Researcher: The surface this binder covers is a largely helical face of a tetratricopeptide repeat protein from Helicobacter heilmannii, where tyrosines and a tryptophan lie among alanines and polar and charged side chains.

The target sequence is: MLLGYMHDTGQGAPENTQKAMRYYQQAANLGNAEAYYNMAMLHKRAKDYDQALQILKKAAKMGYNAAYYGLGKMYYKGQGVAQDYKQAWHYYQQAAKLDYAQAFLN

The starting minibinder, 94 residues long, is: SKDRLERAISRSIIKALIHGALYFQEKRSKGEEISPEEEKELRKLLETAKKYFKDPDNPDTEKYQEVVKKVEKAVDSGEDLDTDDPKIQVYLND

The two are predicted to dock like this:
């Protein structure tokens, strides 16, 4: 993860991003949901919003809470989707519910 | 790890409250009514937040309580949440 982050900081243009993407893909293949989130952020930075959305949805399905925040923010800002405050609100609620798994009332 | 989990849960609740209020004010700006179901949903989250943000040993408890009060006031009055308030902006900008 640290090596991927260092490549993601913009010190080396496309080659460093490609190395970061390969590194995150290897971690994702091992079931690391945070790696999917980091891949989505690389795509979002490159303005590949459709790819970012697809990957965030996968990370969210795997239970990685930050993915719901990412989805909420994309709908709040209208990145790759039409701005939709209702959908943003519901994704942030989903993030809250995952963090609450044992504390949230039935 | 307990502190990290507690901060993540707190941030989740706070973001959900703020963005619920933003959705309500968007509907009002369009002349649309808030459905009873939507209002019940946000008020349930407000009540959950009031119960959750009671730990006096958490240094951020008062910060969270203040946001809860601001969101509840906006929902009760039908007035817009002040998004220029620094205590709200910190959660909109992250």
């Amino acid at each position: 993860m640290l090596l991927g982050y260092m490549h993601d900081t913009g010190q080396g243009a496309p080659e460093n991003t490609q190395k970061a993407m390969r590194y995150y893909q290897q971690a994702a293949n091992l079931g690391n949901a945070e790696a999917y989130y980091n891949m989505a952020m690389l795509h979002k930075r490159a303005k590949d919003y459709d790819q970012a959305l697809q990957i965030l949805k996968k990370a969210a399905k795997m239970g990685y809470n930050a993915a719901y925040y990412g989805l909420g923010k994309m709908y709040y800002k209208g990145q790759g989707v039409a701005q939709d405050y209702k959908q943003a609100w519901h994704y942030y609620q989903q993030a809250a519910k995952l963090d609450y798994a044992q504390a949230f009332l039935n | 790890s307990k502190d990290r989990l507690e901060r993540a849960i707190s941030r989740s609740i706070i973001k959900a409250l703020i963005h619920g209020a933003l959705y309500f004010q968007e509907k009002r700006s369009k002349g649309e009514e808030i459905s009873p179901e939507e209002e019940k949903e946000l008020r349930k989250l407000l009540e959950t937040a009031k119960k959750y943000f009671k730990d006096p040993d958490n240094p951020d408890t008062e910060k969270y309580q203040e946001v809860v009060k601001k969101v509840e006031k906006a929902v009760d009055s039908g007035e817009d949440l002040d998004t220029d308030d620094p205590k709200i902006q910190v959660y909109l900008n992250d």

Modeller: Every structure and binding verdict here comes from computation, with no experiment behind it. Each step alters the parent sequence, meaning the best binder so far.

Researcher: We begin with leucine in place of Gly20, in the binder's first helix, and glutamine in place of Glu41, in its second. Gly20 grazes target Trp89, while Glu41 rests on that ring and hydrogen-bonds to target Gln93. Is predicted binding up, down or flat?

Modeller: Down, sharply. No reliable bound arrangement emerges. Leucine may crowd target Trp89, but either substitution could be responsible.

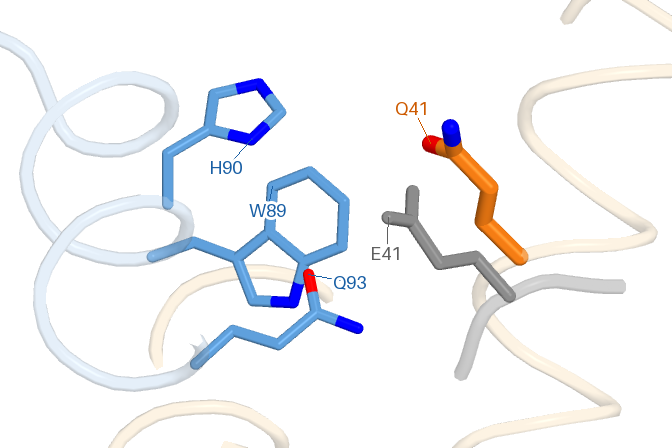
Glutamine in place of Glu41 near target Trp89, His90 and Gln93, with the old side chain gray, the new one orange and target residues blue. The close-ups each come from a single predicted structure, whose polar contacts are dashed; the discussion ignores those that don't recur across predictions.

Researcher: In the first helix, Arg11 brushes target Tyr69. Ala16 nestles against target Tyr92 and Gln93, with a backbone hydrogen bond to Trp89. True or false: lysine in place of Arg11, with aspartate in place of Ala16, boosts predicted affinity.

Modeller: False; predicted affinity falls steeply, and the binder's placement becomes uncertain. Lysine preserves the charge, so burying aspartate is my main suspect.

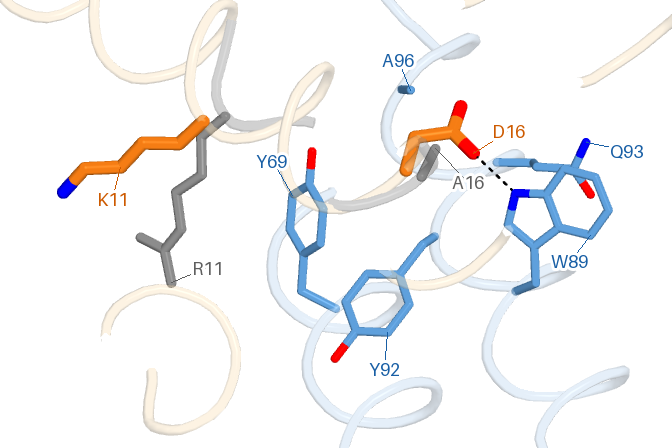
Aspartate in place of Ala16 and lysine in place of Arg11, with target Tyr69, Trp89, Tyr92 and Gln93.

Researcher: Next is lysine in place of Glu38, which forms a salt bridge from the second helix to target Lys86, and tryptophan in place of Leu92, which skims target Tyr76 from the fourth. Is the modelled association less stable?

Modeller: Yes, much less stable in the prediction, with no dependable complex to inspect. Repulsion from target Lys86 is plausible, as is trouble accommodating tryptophan.

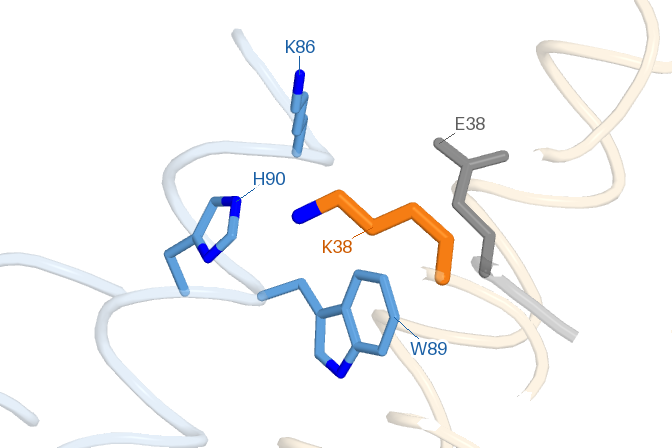
Lysine in place of Glu38, with target Lys86, Trp89 and His90.

Researcher: Take histidine in place of Arg11, beside target Tyr69, and isoleucine in place of Ala16, against target Tyr92 and Gln93. Up, down or flat?

Modeller: Predicted binding is down. His11 finds no lasting partner, Ile16 keeps alanine's contacts, and binder Asn93 gains a backbone hydrogen bond to target Lys73. Those contacts hardly explain the decline, though isoleucine may be too bulky.

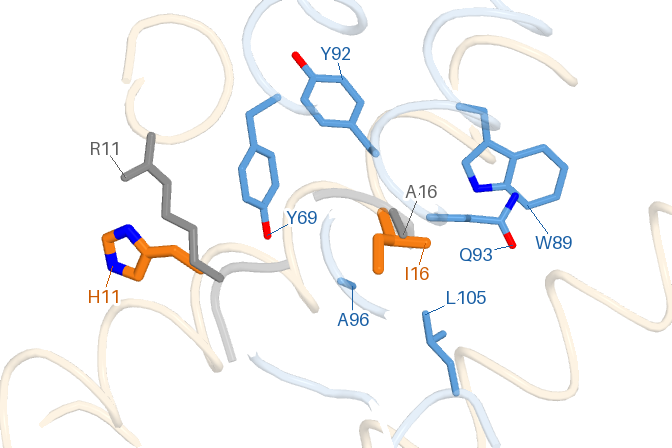
Isoleucine in place of Ala16 and histidine in place of Arg11, with target Tyr69, Trp89, Tyr92 and Gln93.

Researcher: Further along the first helix, His19 lies against target Tyr76, Trp89 and Tyr92, and Glu26 against target Tyr85. True or false: tryptophan in place of His19, with valine in place of Glu26, raises expected affinity.

Modeller: False; expected affinity drops a long way. Both new residues keep the old partners, but binder Leu22 loses target Tyr76. The larger ring may displace the helix, although valine's effect cannot be separated.

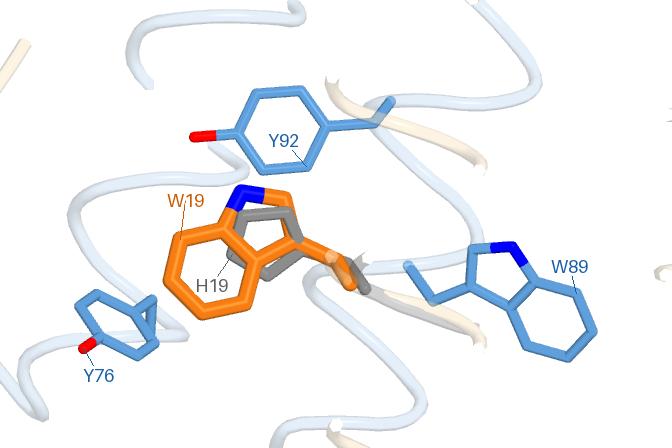
Tryptophan in place of His19, with target Tyr76, Trp89 and Tyr92.

Researcher: Does arginine in place of Lys2, which has no persistent target contact at the start of the first helix, destabilize the modelled association?

Modeller: No, computed stability is about the same. Arginine also stays unengaged, which probably explains why. The parent sequence is still the starting one.

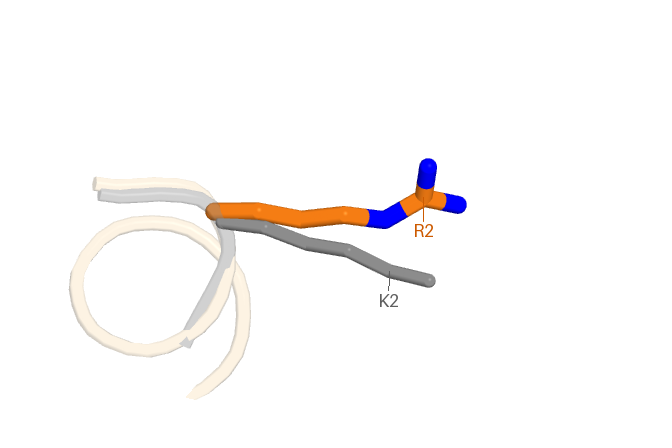
Arginine in place of Lys2, with no target residue close enough to draw.

Researcher: Now phenylalanine in place of Gly20, which grazes target Trp89, and glycine in place of Leu22, which leans on target Tyr76. Which way does predicted binding go?

Modeller: Far down, with no trustworthy placement of the binder. Phenylalanine may not fit, while glycine removes a hydrophobic side chain and could loosen the first helix.

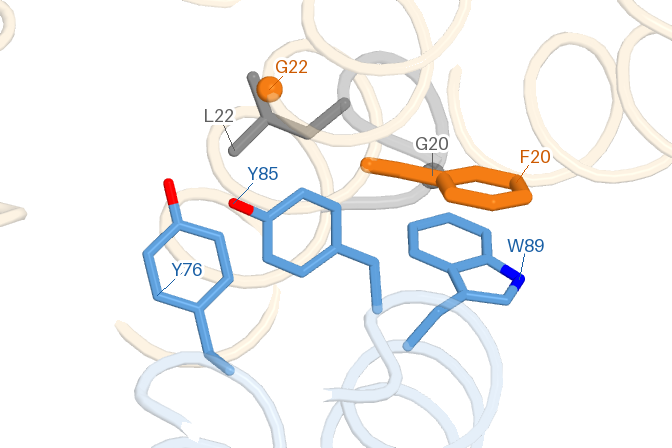
Glycine in place of Leu22 and phenylalanine in place of Gly20, with target Tyr76, Tyr85 and Trp89.

Researcher: True or false: isoleucine in place of Leu92, the fourth-helix residue skimming target Tyr76, boosts predicted affinity.

Modeller: True, predicted affinity goes up, and this becomes the parent sequence. Ile92 settles against target Tyr76. Elsewhere, binder Arg11 now packs against target Tyr69, and binder Ser12 against target Ala95. Branching closer to the backbone probably presents a better-shaped hydrophobic surface to the ring at no extra size.

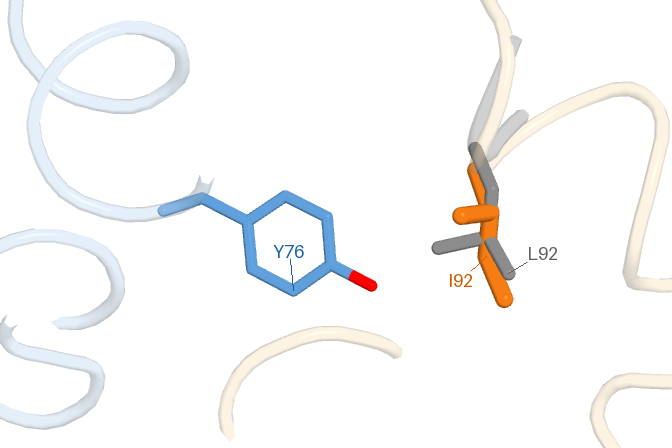
Isoleucine in place of Leu92, with target Tyr76.

Researcher: Ser12, in the first helix, touches target Tyr69, Ala95 and Ala96, with a hydrogen bond to Asp99 and a backbone one to Tyr69. Does asparagine in place of Ser12 make the modelled association less stable?

Modeller: No, predicted stability holds about level. Asn12 gives up target Tyr69 but keeps the other partners, suggesting that either small polar residue serves. Serine stays.

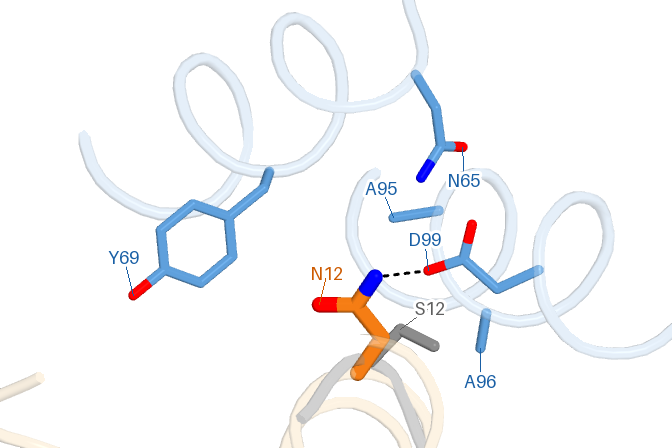
Asparagine in place of Ser12, with target Tyr69, Ala95, Ala96 and Asp99.

Researcher: In the same helix, consider threonine in place of Ile9, which touches target Asp99 and Ala103, and asparagine in place of His19, amid target Tyr76, Trp89 and Tyr92. Up, down or flat?

Modeller: Computed binding is up, and both enter the parent sequence. Thr9 hydrogen-bonds to target Asp99. Asn19 trades target Tyr76 for Ala88 while keeping Trp89 and Tyr92. Binder Lys15 and Glu41 gain hydrogen bonds to target Tyr69 and His90 respectively, and binder Glu38 regains its bridge to target Lys86. The binder loses Arg11's packing, Ser12's bond to target Asp99 and Ala16's backbone bond. Smaller side chains may let the helix reseat, but this step alone credits neither substitution.

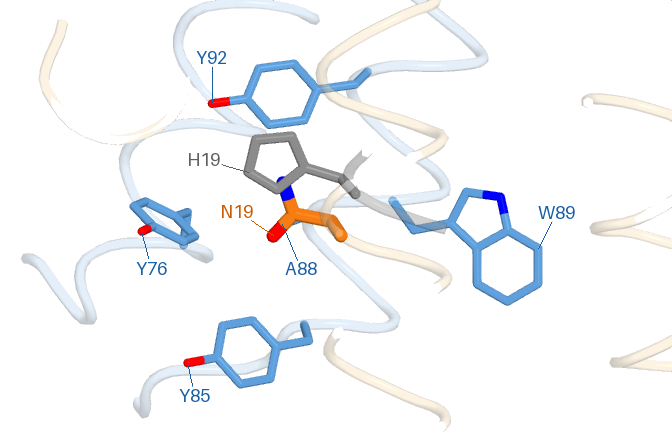
Asparagine in place of His19, with target Tyr76, Ala88, Trp89 and Tyr92.

Researcher: True or false: arginine in place of Glu26, which rests on target Tyr85, improves expected affinity.

Modeller: False; expected affinity goes down. Arg26 keeps target Tyr85 and hydrogen-bonds to target Gln83, and binder Leu5 and Arg11 gain packing. However, binder Thr9 and Lys15 lose their hydrogen bonds. Perhaps the helix shifts, or positive charge is unwelcome near target Lys86.

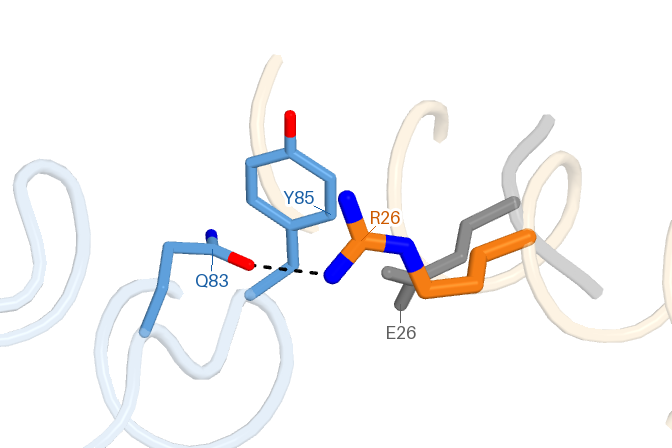
Arginine in place of Glu26, with target Gln83 and Tyr85.

Researcher: Combine arginine in place of the unengaged Lys2 with asparagine in place of Ser12, now against target Ala95 and Ala96. Is the modelled complex less stable?

Modeller: No, modelled stability is much the same, so neither is kept. Arg2 remains free and Asn12 retains both alanines. Binder Arg11 and Tyr52 pick up target Tyr69 and Phe104 respectively, possibly offsetting the loss of binder Thr9's hydrogen bond.

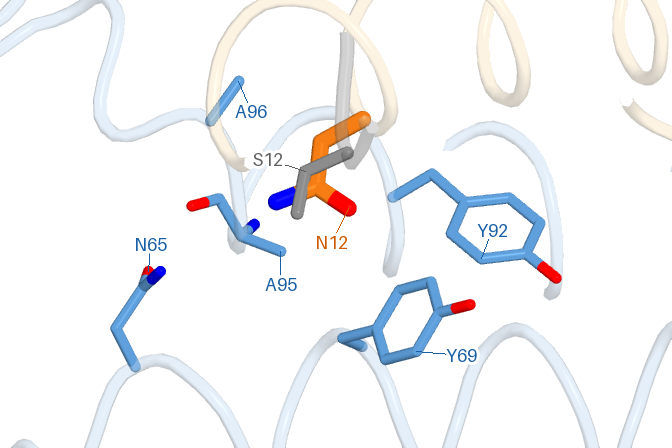
Asparagine in place of Ser12, with target Tyr69, Tyr92, Ala95 and Ala96.

Researcher: What about valine in place of Ala16, against target Tyr92 and Gln93, with methionine in place of Leu45, which meets that glutamine from the second helix: up, down or flat?

Modeller: Down, by prediction. Val16 keeps its neighbours and restores the backbone bond to target Trp89, but Met45 only brushes target Ala96. Although binder Glu38 and Glu41 gain contacts, Thr9 and Lys15 lose their hydrogen bonds and Asn19 leaves target Ala88. Valine may wedge the helix outward, though methionine could share the blame.

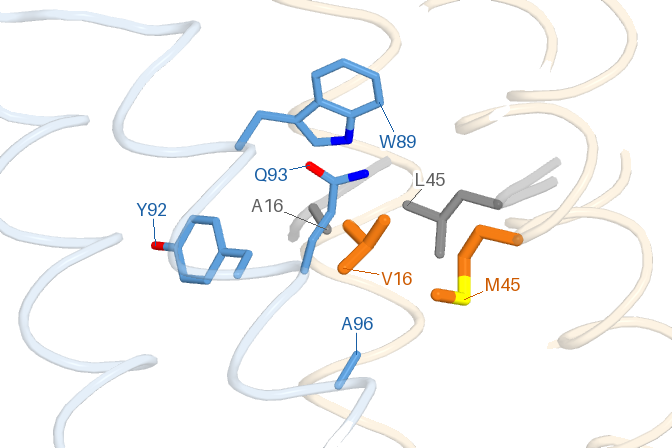
Valine in place of Ala16 and methionine in place of Leu45, with target Trp89, Tyr92, Gln93 and Ala96.

Researcher: Binder Asn19 touches target Ala88, Trp89 and Tyr92, and binder Glu38 pairs with target Lys86. True or false: phenylalanine in place of Asn19, with isoleucine in place of Glu38, boosts computed affinity.

Modeller: False; computed affinity falls heavily. Phe19 meets target Tyr76, Tyr85, Trp89 and Tyr92, and Ile38 reaches target Trp89. Yet the salt bridge disappears, along with the hydrogen bonds from binder Thr9 and Lys15. Added hydrophobic contact apparently cannot repay those polar losses.

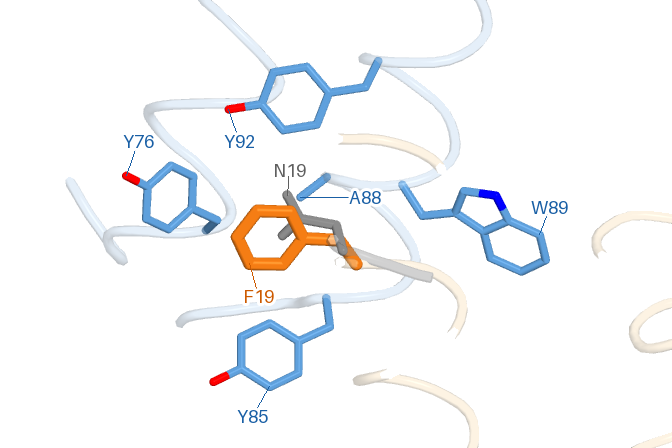
Phenylalanine in place of Asn19, with target Tyr76, Tyr85, Ala88, Trp89 and Tyr92.

Researcher: Does tyrosine in place of Arg11, which only brushes target Tyr69, weaken the predicted association?

Modeller: No, predicted stability is about unchanged, and arginine stays. Tyrosine makes the same glancing contact, suggesting a peripheral position. Binder Thr9 loses target Asp99 and binder Thr48 loses target Tyr100, without evident cost.

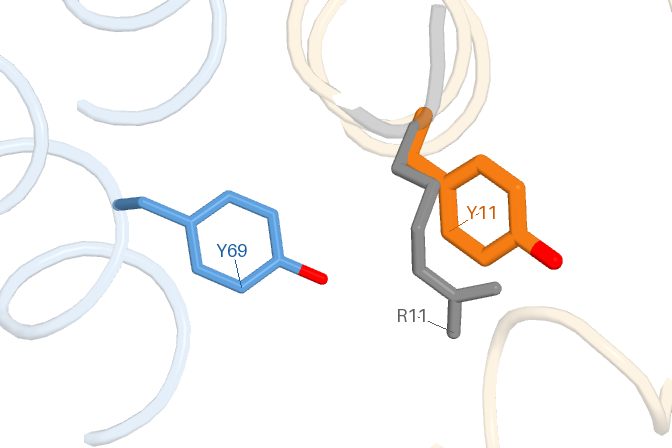
Tyrosine in place of Arg11, with target Tyr69.

Researcher: Isoleucine in place of Thr9 restores the starting residue where threonine touches and hydrogen-bonds to target Asp99. Up, down or flat?

Modeller: Flat in the prediction, so threonine remains. Ile9 merely grazes target Ala96. The bond to target Asp99 therefore looks dispensable, which points to Asn19 as the main source of their joint gain.

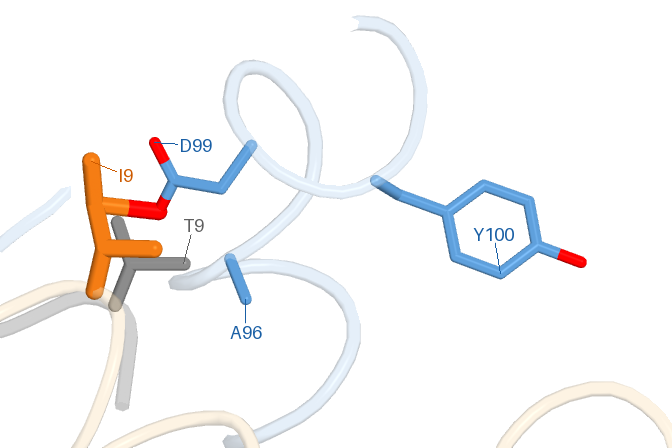
Isoleucine in place of Thr9, with target Ala96, Asp99 and Tyr100.

Researcher: True or false: phenylalanine in place of Tyr52, which lies on target Ala103 from the second helix, raises modelled affinity.

Modeller: False; modelled affinity stays level, and tyrosine is retained. Phe52 meets target Tyr100 instead, and binder Arg11 gains a hydrogen bond to target Tyr69. The missing hydroxyl seems to matter little.

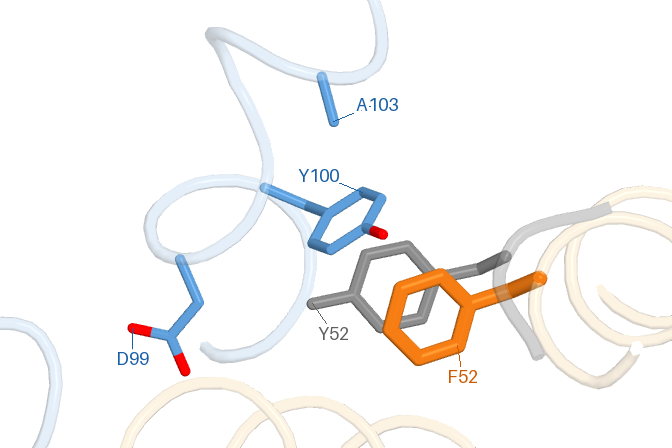
Phenylalanine in place of Tyr52, with target Asp99, Tyr100 and Ala103.

Researcher: Which design comes out best overall?

Modeller: The one with threonine in place of Ile9, asparagine in place of His19 and isoleucine in place of Leu92. It is predicted to bind far better than the start, with a confidently modelled interface.

Its sequence is: SKDRLERATSRSIIKALINGALYFQEKRSKGEEISPEEEKELRKLLETAKKYFKDPDNPDTEKYQEVVKKVEKAVDSGEDLDTDDPKIQVYIND

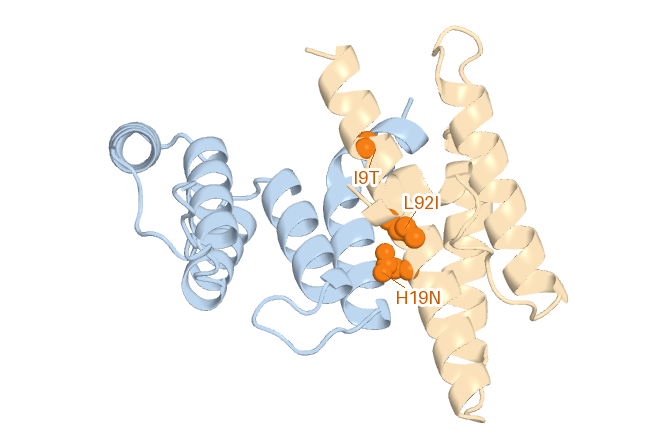
The whole final complex, with the target pale blue, the binder pale orange and side chains that differ from the start as orange spheres.

Researcher: So what does this target want from a binder?

Modeller: The predictions favor a helix fitted closely against target Trp89 and Tyr92, with compact, polar asparagine at binder position 19 and probably very small residues at 16 and 20. Binder Tyr23, Phe24 and Leu42 also cover target Trp89, though no step tests them. Isoleucine at binder position 92, against target Tyr76, gives the clearest individual gain.

Around that core, the favored design pairs binder Lys15, Glu26, Glu38 and Glu41 with target Tyr69, Tyr85, Lys86 and His90 respectively. Binder positions 2, 9, 11, 12 and 52 tolerate some variation.

The predictions disfavor arginine at binder position 26. They also argue against large aromatics at 19, bulk at 16 or 20, charge at 16 and giving up the glutamate at 38, although those warnings all rest on paired substitutions.